Biochemist: The target is an S24/S26 family peptidase from a Dehalococcoidia bacterium: MVREASAGIPPAAAPLLQRRVALRPTWLPVMGESMGRTIRGGSDVLVAAAEEPRFGEVWAFCNAAGVLVVHRFARCRQGAYYFQGDAHWPDPPVPRAWLVGRVLRVRSGGRERSLGGRDRLVGGLRLLLRRNARALARRLGLRRVRDSAMVFIHRR

The starting design is a 66-residue minibinder: RRRRSREEEEEEEEEAEEALEGLIAYIILIAILRRNPGSRELRELAERMRRKVLASIEKFNARLES

Computed backbone of the complex, before any changes:
Amino acid sequence: MVREASAGIPPAAAPLLQRRVALRPTWLPVMGESMGRTIRGGSDVLVAAAEEPRFGEVWAFCNAAGVLVVHRFARCRQGAYYFQGDAHWPDPPVPRAWLVGRVLRVRSGGRERSLGGRDRLVGGLRLLLRRNARALARRLGLRRVRDSAMVFIHRR
Amino acid sequence: RRRRSREEEEEEEEEAEEALEGLIAYIILIAILRRNPGSRELRELAERMRRKVLASIEKFNARLES
């Protein structure tokens, strides 16, 4: 039986989404659990236009698998944008054309909260710690231990 | 290159807004379907909406060239 893997949000939708968020902040559903406790599955996020991602900010973007991803920005390198979910490993590089906007608020179970400066600071520190842990493990030749530790940390 | 009337600009803006509303509804449906992957009804609805949404996306993206 052929799976309908094309049944998703094509990256070609990004320009239309960019226009929408540029007109006004827009609530969009979260499609996974890769942000852990920061954004639980089943939440909605308020996405707004912003010029450039800054370290530790949470952004919405399209991916090749047809998913609208909500992850934390790590860096821009050679025109590609790098993100990582709080409970996930780093994403493949994301082209600028697929960026939709910055996540300002999270809504879950009728409760709403902002992702302010504290979230950015804590999330950014998490990114740095995880990056440094991977670099240290590589230097010590602990590549397999690193992979196991990442699975253990990821909860399920 | 052609001179556009005020009515033509309003029609284009309304068309874009309809495309956006359709796209947002489709995104919400996809999120629901991911939480209910066994629902044939939702899958069939998503396929119908996807065809309309893809047409709208293509039309909007073609205008970005101008």
């Amino acid at each position: 039986m052929v799976r309908e893997a094309s049944a998703g949000i094509p990256p070609a939708a990004a320009p239309l989404l960019q226009r929408r968020v540029a007109l006004r902040p827009t609530w969009l559903p979260v499609m996974g659990e890769s942000m852990g406790r920061t954004i639980r599955g089943g939440s909605d996020v308020l996405v707004a236009a912003a010029e450039e991602p800054r370290f530790g900010e949470v952004w919405a973007f399209c991916n090749a698998a047809g998913v609208l991803v909500v992850h934390r920005f790590a860096r821009c390198r050679q025109g590609a944008y790098y993100f990582q979910g709080d409970a996930h490993w780093p994403d493949p590089p994301v082209p600028r054309a697929w960026l939709v906007g910055r996540v300002l608020r999270v809504r879950s179970g009728g409760r709403e909260r902002s992702l302010g400066g504290r979230d950015r600071l804590v999330g950014g520190l998490r990114l740095l710690l995880r990056r440094n842990a991977r670099a240290l493990a590589r230097r010590l030749g602990l590549r397999r231990v690193r992979d196991s530790a990442m699975v253990f940390i990821h909860r399920r | 290159r052609r001179r556009r009337s005020r009515e033509e600009e309003e029609e284009e803006e309304e068309e874009a807004e309809e495309a956006l509303e359709g796209l947002i509804a489709y995104i919400i449906l996809i999120a629901i379907l991911r939480r209910n992957p066994g629902s044939r009804e939702l899958r069939e609805l998503a396929e119908r909406m996807r065809r309309k949404v893809l047409a709208s996306i293509e039309k909007f993206n073609a205008r970005l060239e101008s």

How does it sit?

Structural biologist: All the structures and outcomes here are computed, and none is measured. The binder uses two helices. On the first, L20 and L23 meet the target helix around L16, while Y26, I27, I28, I30, A31 and R34 cover the target's G8, I9, P29 and M31. On the second, R50, L54, I57, F60, N61 and L64 follow the target from A7 to R19. The interface is largely nonpolar, with hydrogen bonds to the target backbone.

Biochemist: What happens with I30→F and E47→T in the binder?

Structural biologist: Predicted binding is sharply reduced. I30 lies against target I9 and M31, where a phenyl ring may be too bulky, and E47 sits near the like-charged target E4. The mutant has no reliable placement, so neither replacement can be singled out.

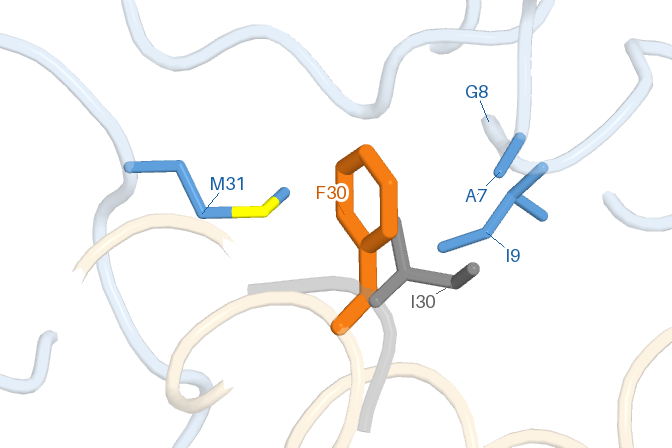
I30→F beside target A7, G8, I9 and M31, with the old side chain gray, the new one orange and target residues blue. The close-ups each come from a single predicted structure, whose polar contacts are dashed; only those that persist from model to model count as bonds in the text.

Biochemist: How about R43→N with N61→Q?

Structural biologist: The calculation strongly disfavors the pair and finds no convincing pose. R43 only grazes target E4, but N61 hydrogen-bonds to the backbone of target A12. The longer glutamine might spoil that geometry.

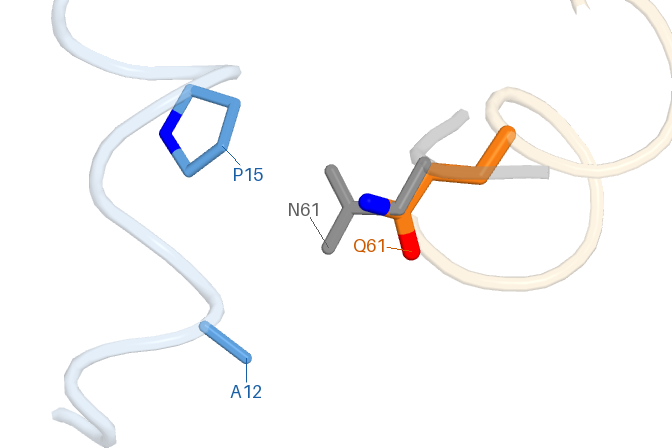
N61→Q, overlaid on the earlier pose, with target A12 and P15.

Biochemist: And E13→N with L23→D?

Structural biologist: This mutant badly underperforms in silico, without a dependable pose. E13 hardly reaches target R19, whereas the binder's L23 nestles among target A13, L16 and L17. Burying a carboxylate in that nonpolar patch is the likelier problem.

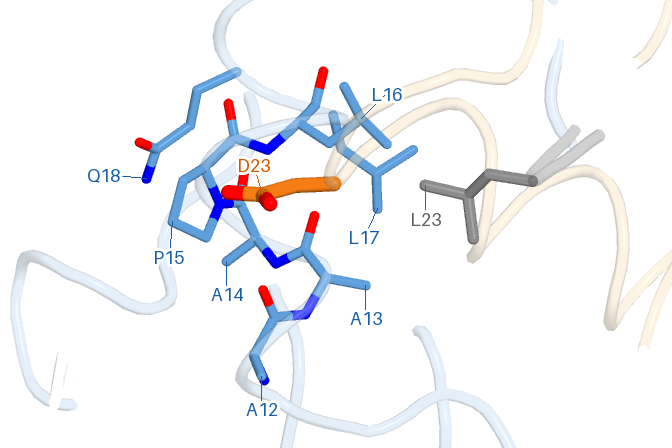
L23→D, overlaid on the earlier pose, with target A12 through Q18.

Biochemist: What do I28→Q and E41→R do?

Structural biologist: Predicted binding is improved, and this becomes the running best. Q28 rests against target P29 as the isoleucine does, and the binder's A19 gains contact with target L16. Position 41 has no lasting target contact either way. Glutamine may suit a partly exposed edge, but the two replacements share the credit.

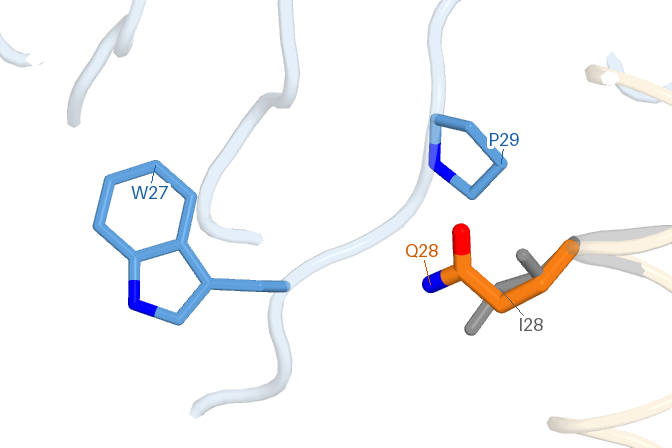
I28→Q near target W27 and P29.

Biochemist: On that background, what about A19→V and R43→Y?

Structural biologist: They are heavily disfavored by the calculation, which cannot settle on a placement. A19 lies against target L16, where a branched valine might crowd the helices. R43 has no persistent target contact, though its replacement could also matter.

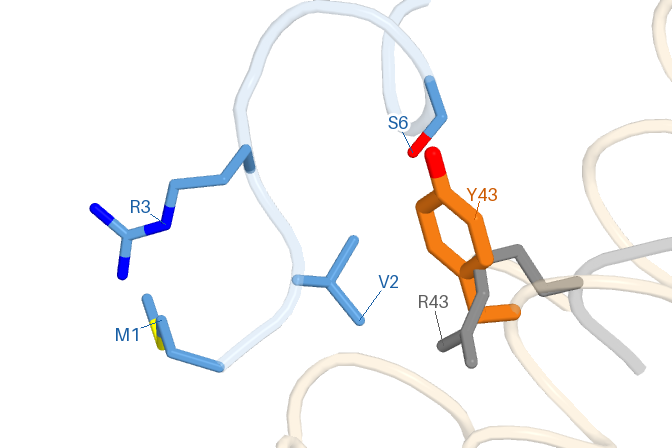
R43→Y with target M1, V2, R3 and S6.

Biochemist: And F60→Y alone?

Structural biologist: It outperforms the running best in silico and takes its place. Tyrosine keeps phenylalanine's contacts with target P15, L16 and R19, while the binder's A19 and L64 lose theirs with L16 and P15, respectively. The hydroxyl may suit a polar rim, but the contacts don't explain the gain.

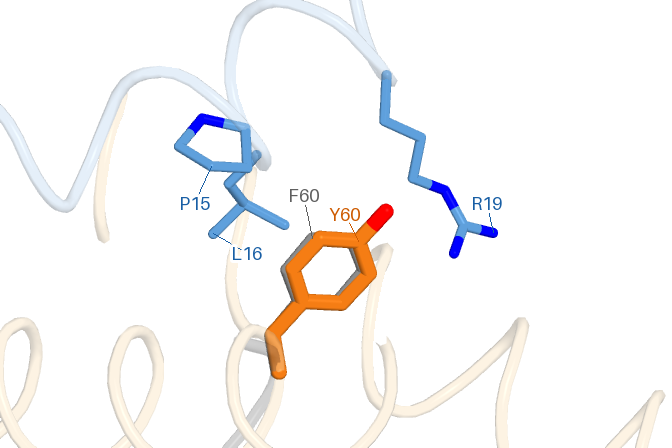
F60→Y beside target P15, L16 and R19.

Biochemist: How does I24→V with A31→L fare?

Structural biologist: Predicted binding falls steeply, and the pose becomes uncertain. I24 only brushes target L17, T26 and L28, while A31 sits against target P29 and M31. I suspect leucine overfills the alanine's space, though the valine may contribute.

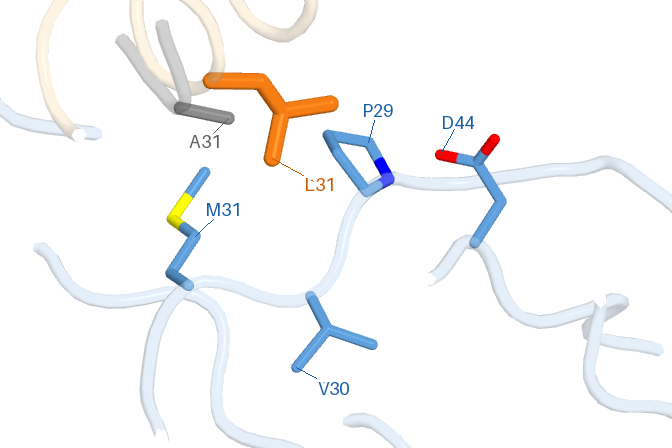
A31→L, overlaid on the earlier pose, with target P29, V30, M31 and D44.

Biochemist: What about R34→H with R50→A?

Structural biologist: Predicted binding is reduced. H34 keeps both the contact with target M31 and the hydrogen bond to its backbone, but A50 cannot make arginine's bond to the backbone of target G8. The first helix also trades contacts: Y26 loses target I9, and I27 swaps target L17 for L28. The missing arginine at 50 seems the likelier cause.

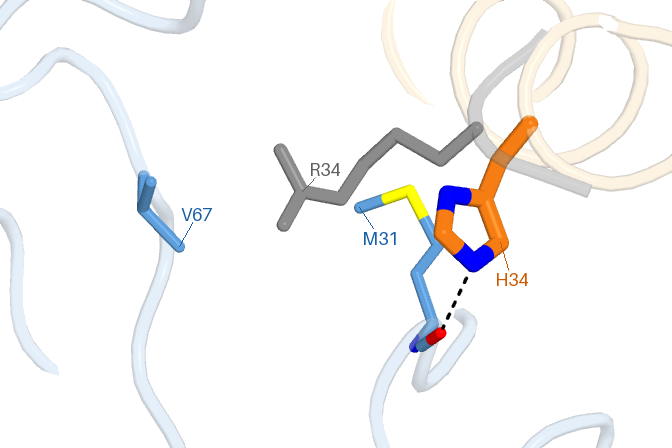
R34→H near target M31 and V67.

Biochemist: And E13→L with L23→M?

Structural biologist: The mutant underperforms by a wide margin in silico. L13 remains peripheral, while M23 keeps target L16 and L17 but exchanges A13 for I9. The pose shifts, and although the binder's E12 gains a salt bridge to target R19, its L20 loses target L16 and its Y26 loses the bond to target G8. Methionine's longer reach may displace the helix.

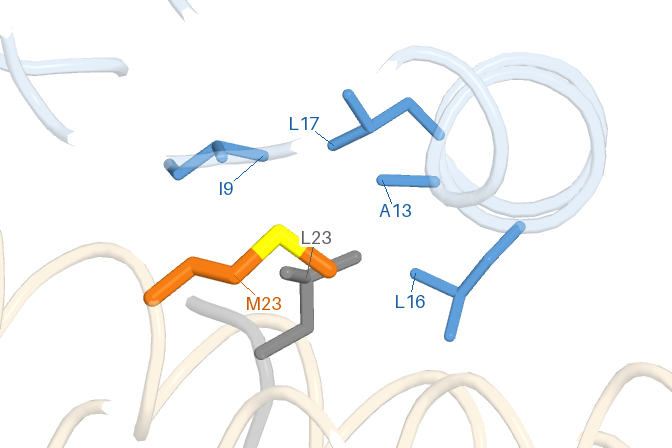
L23→M among target I9, A13, L16 and L17.

Biochemist: What does E13→R do by itself?

Structural biologist: Predicted binding is essentially unchanged, so the running best stays. Both side chains only skim target R19, and the binder's A19 regains target L16. Tolerating a charge reversal suggests that position 13 matters little, which points toward position 23 in those earlier pairs.

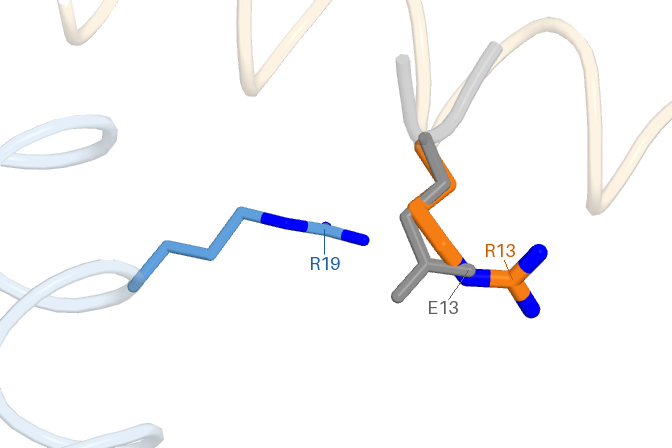
E13→R near target R19.

Biochemist: How about L23→I with I30→F?

Structural biologist: The calculation strongly disfavors them and yields no trustworthy pose. Here the binder's L23 meets target A13, L16 and L17, and I30 meets target A7, I9 and M31. Phenylalanine at 30 recurs from an earlier steep loss, making it a suspect, but isoleucine at 23 isn't cleared.

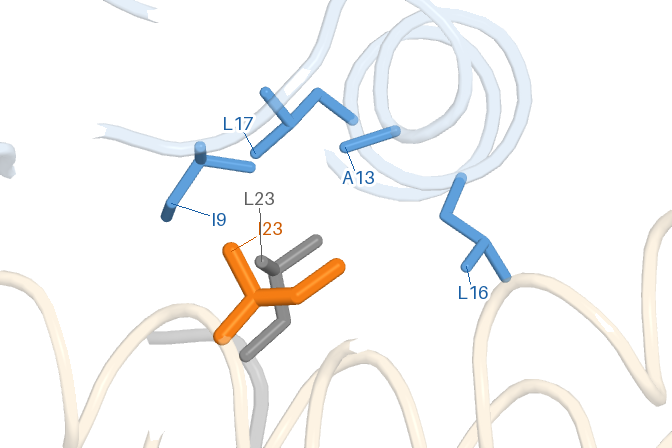
L23→I among target I9, A13, L16 and L17.

Biochemist: And A19→M with L20→W?

Structural biologist: Predicted binding is greatly reduced. M19 presses more closely on target L16 than alanine does. W20 keeps target R20, reaches target L23, and trades leucine's packing against target L16 for a hydrogen bond to its backbone. Y60 gains a bond to target R19 but loses P15, and N61 loses its bond to target A12. The extra bulk may upset the seating of both helices.

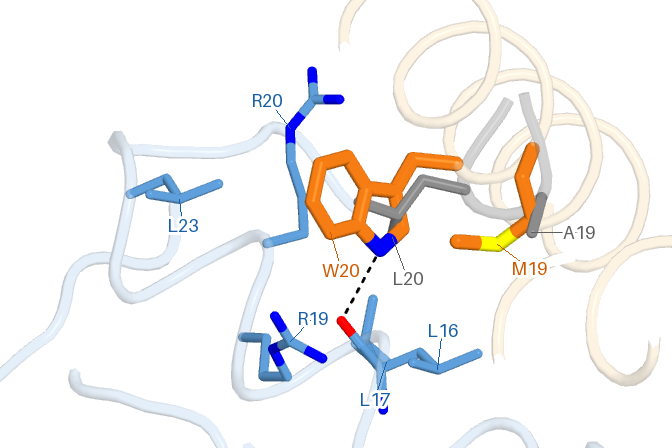
L20→W and A19→M with target L16, L17, R19, R20 and L23.

Biochemist: What comes of A16→T with R34→H?

Structural biologist: The pair is favored by the calculation and becomes the running best. Where alanine only grazes target L16 and R19, T16 settles against R19. H34 stays on target M31, without the backbone bond. The binder's A19, L20 and I24 gain target L16, R19 and R20, respectively, while its L23 loses target A13 and Y26 loses packing with target G8 and I9. A closer fit along the target helix may be responsible, but neither replacement is tested alone.

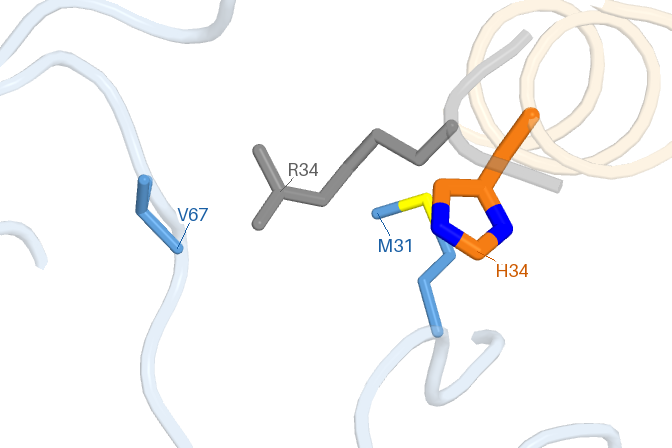
R34→H alongside target M31 and V67.

Biochemist: And E13→T with I57→P?

Structural biologist: That mutant severely underperforms in silico and has no credible placement. E13 makes no stable target contact, but I57 covers target A12 and A13. Proline lacks the amide hydrogen a helix needs, so it probably distorts the second helix.

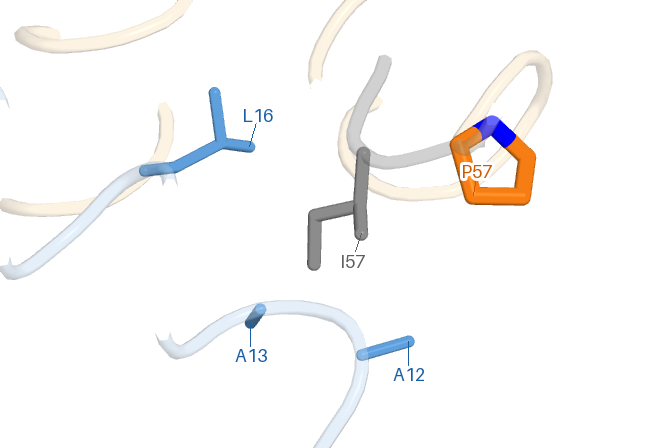
I57→P beside target A12, A13 and L16.

Biochemist: What about R1→K with I24→L?

Structural biologist: Predicted binding is about the same, and neither is carried forward. Position 1 has no steady hold on the target. L24 keeps target R20 and adds T26, while the binder's L23 regains target A13 and its L20 loses target R19. These exchanges may simply balance.

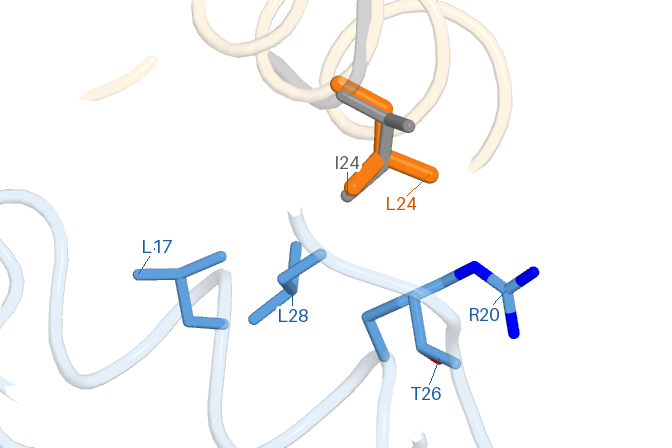
I24→L with target L17, R20, T26 and L28.

Biochemist: And L23→V alone?

Structural biologist: The calculation shows no real difference, so leucine stays. Valine keeps target L16 and L17, and Y26 regains target I9. A smaller nonpolar residue apparently suffices, and branching near the backbone is unlikely by itself to explain the earlier isoleucine mutant.

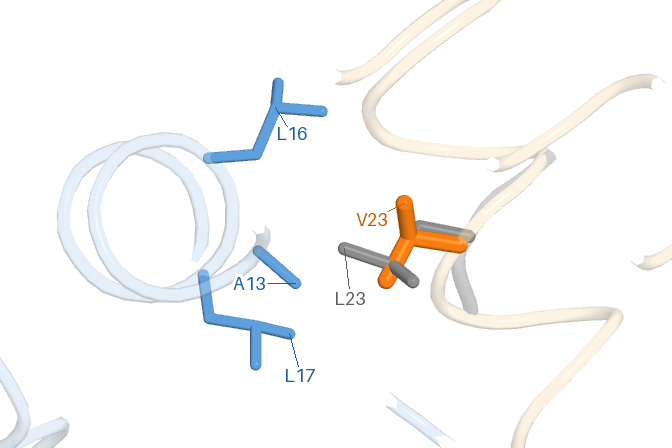
L23→V beside target A13, L16 and L17.

Biochemist: Which design is best overall?

Structural biologist: The one carrying A16→T, I28→Q, R34→H, E41→R and F60→Y. Its predicted binding is far better than the starting design's, and its interface is modelled with confidence: RRRRSREEEEEEEEETEEALEGLIAYIQLIAILHRNPGSRRLRELAERMRRKVLASIEKYNARLES

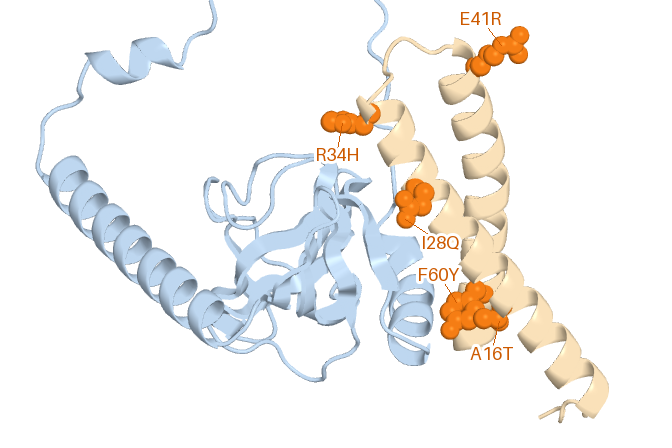
The final complex, with the target pale blue, the binder pale orange and side chains that differ from the start as orange spheres.

Biochemist: So what does this target want from a binder?

Structural biologist: The predictions favor moderately sized, mostly nonpolar side chains along the target helix. On the binder, that means alanine at 19, leucine at 20, leucine or valine at 23, and isoleucine or leucine at 24, covering target L16, L17 and the arginines R19 and R20, with threonine at 16 alongside. The binder's I27, I30 and small A31 cover target I9, P29 and M31, and the polar Q28 and H34 fit at the edge of that patch.

On the second helix, the best model keeps R50 against target A7, L54 against P10, I57 against A12 and A13, and L64 against P15. Tyrosine at 60, over target P15 and L16, is the one gain traceable to a single replacement. The binder's Y26 and N61 supply hydrogen bonds to the backbone of target G8 and A12.

The predictions argue against extra bulk at binder positions 19, 20, 30 and 31, aspartate or methionine at 23, alanine at 50, proline at 57 and glutamine at 61. Each warning comes from paired replacements, so each remains an inference.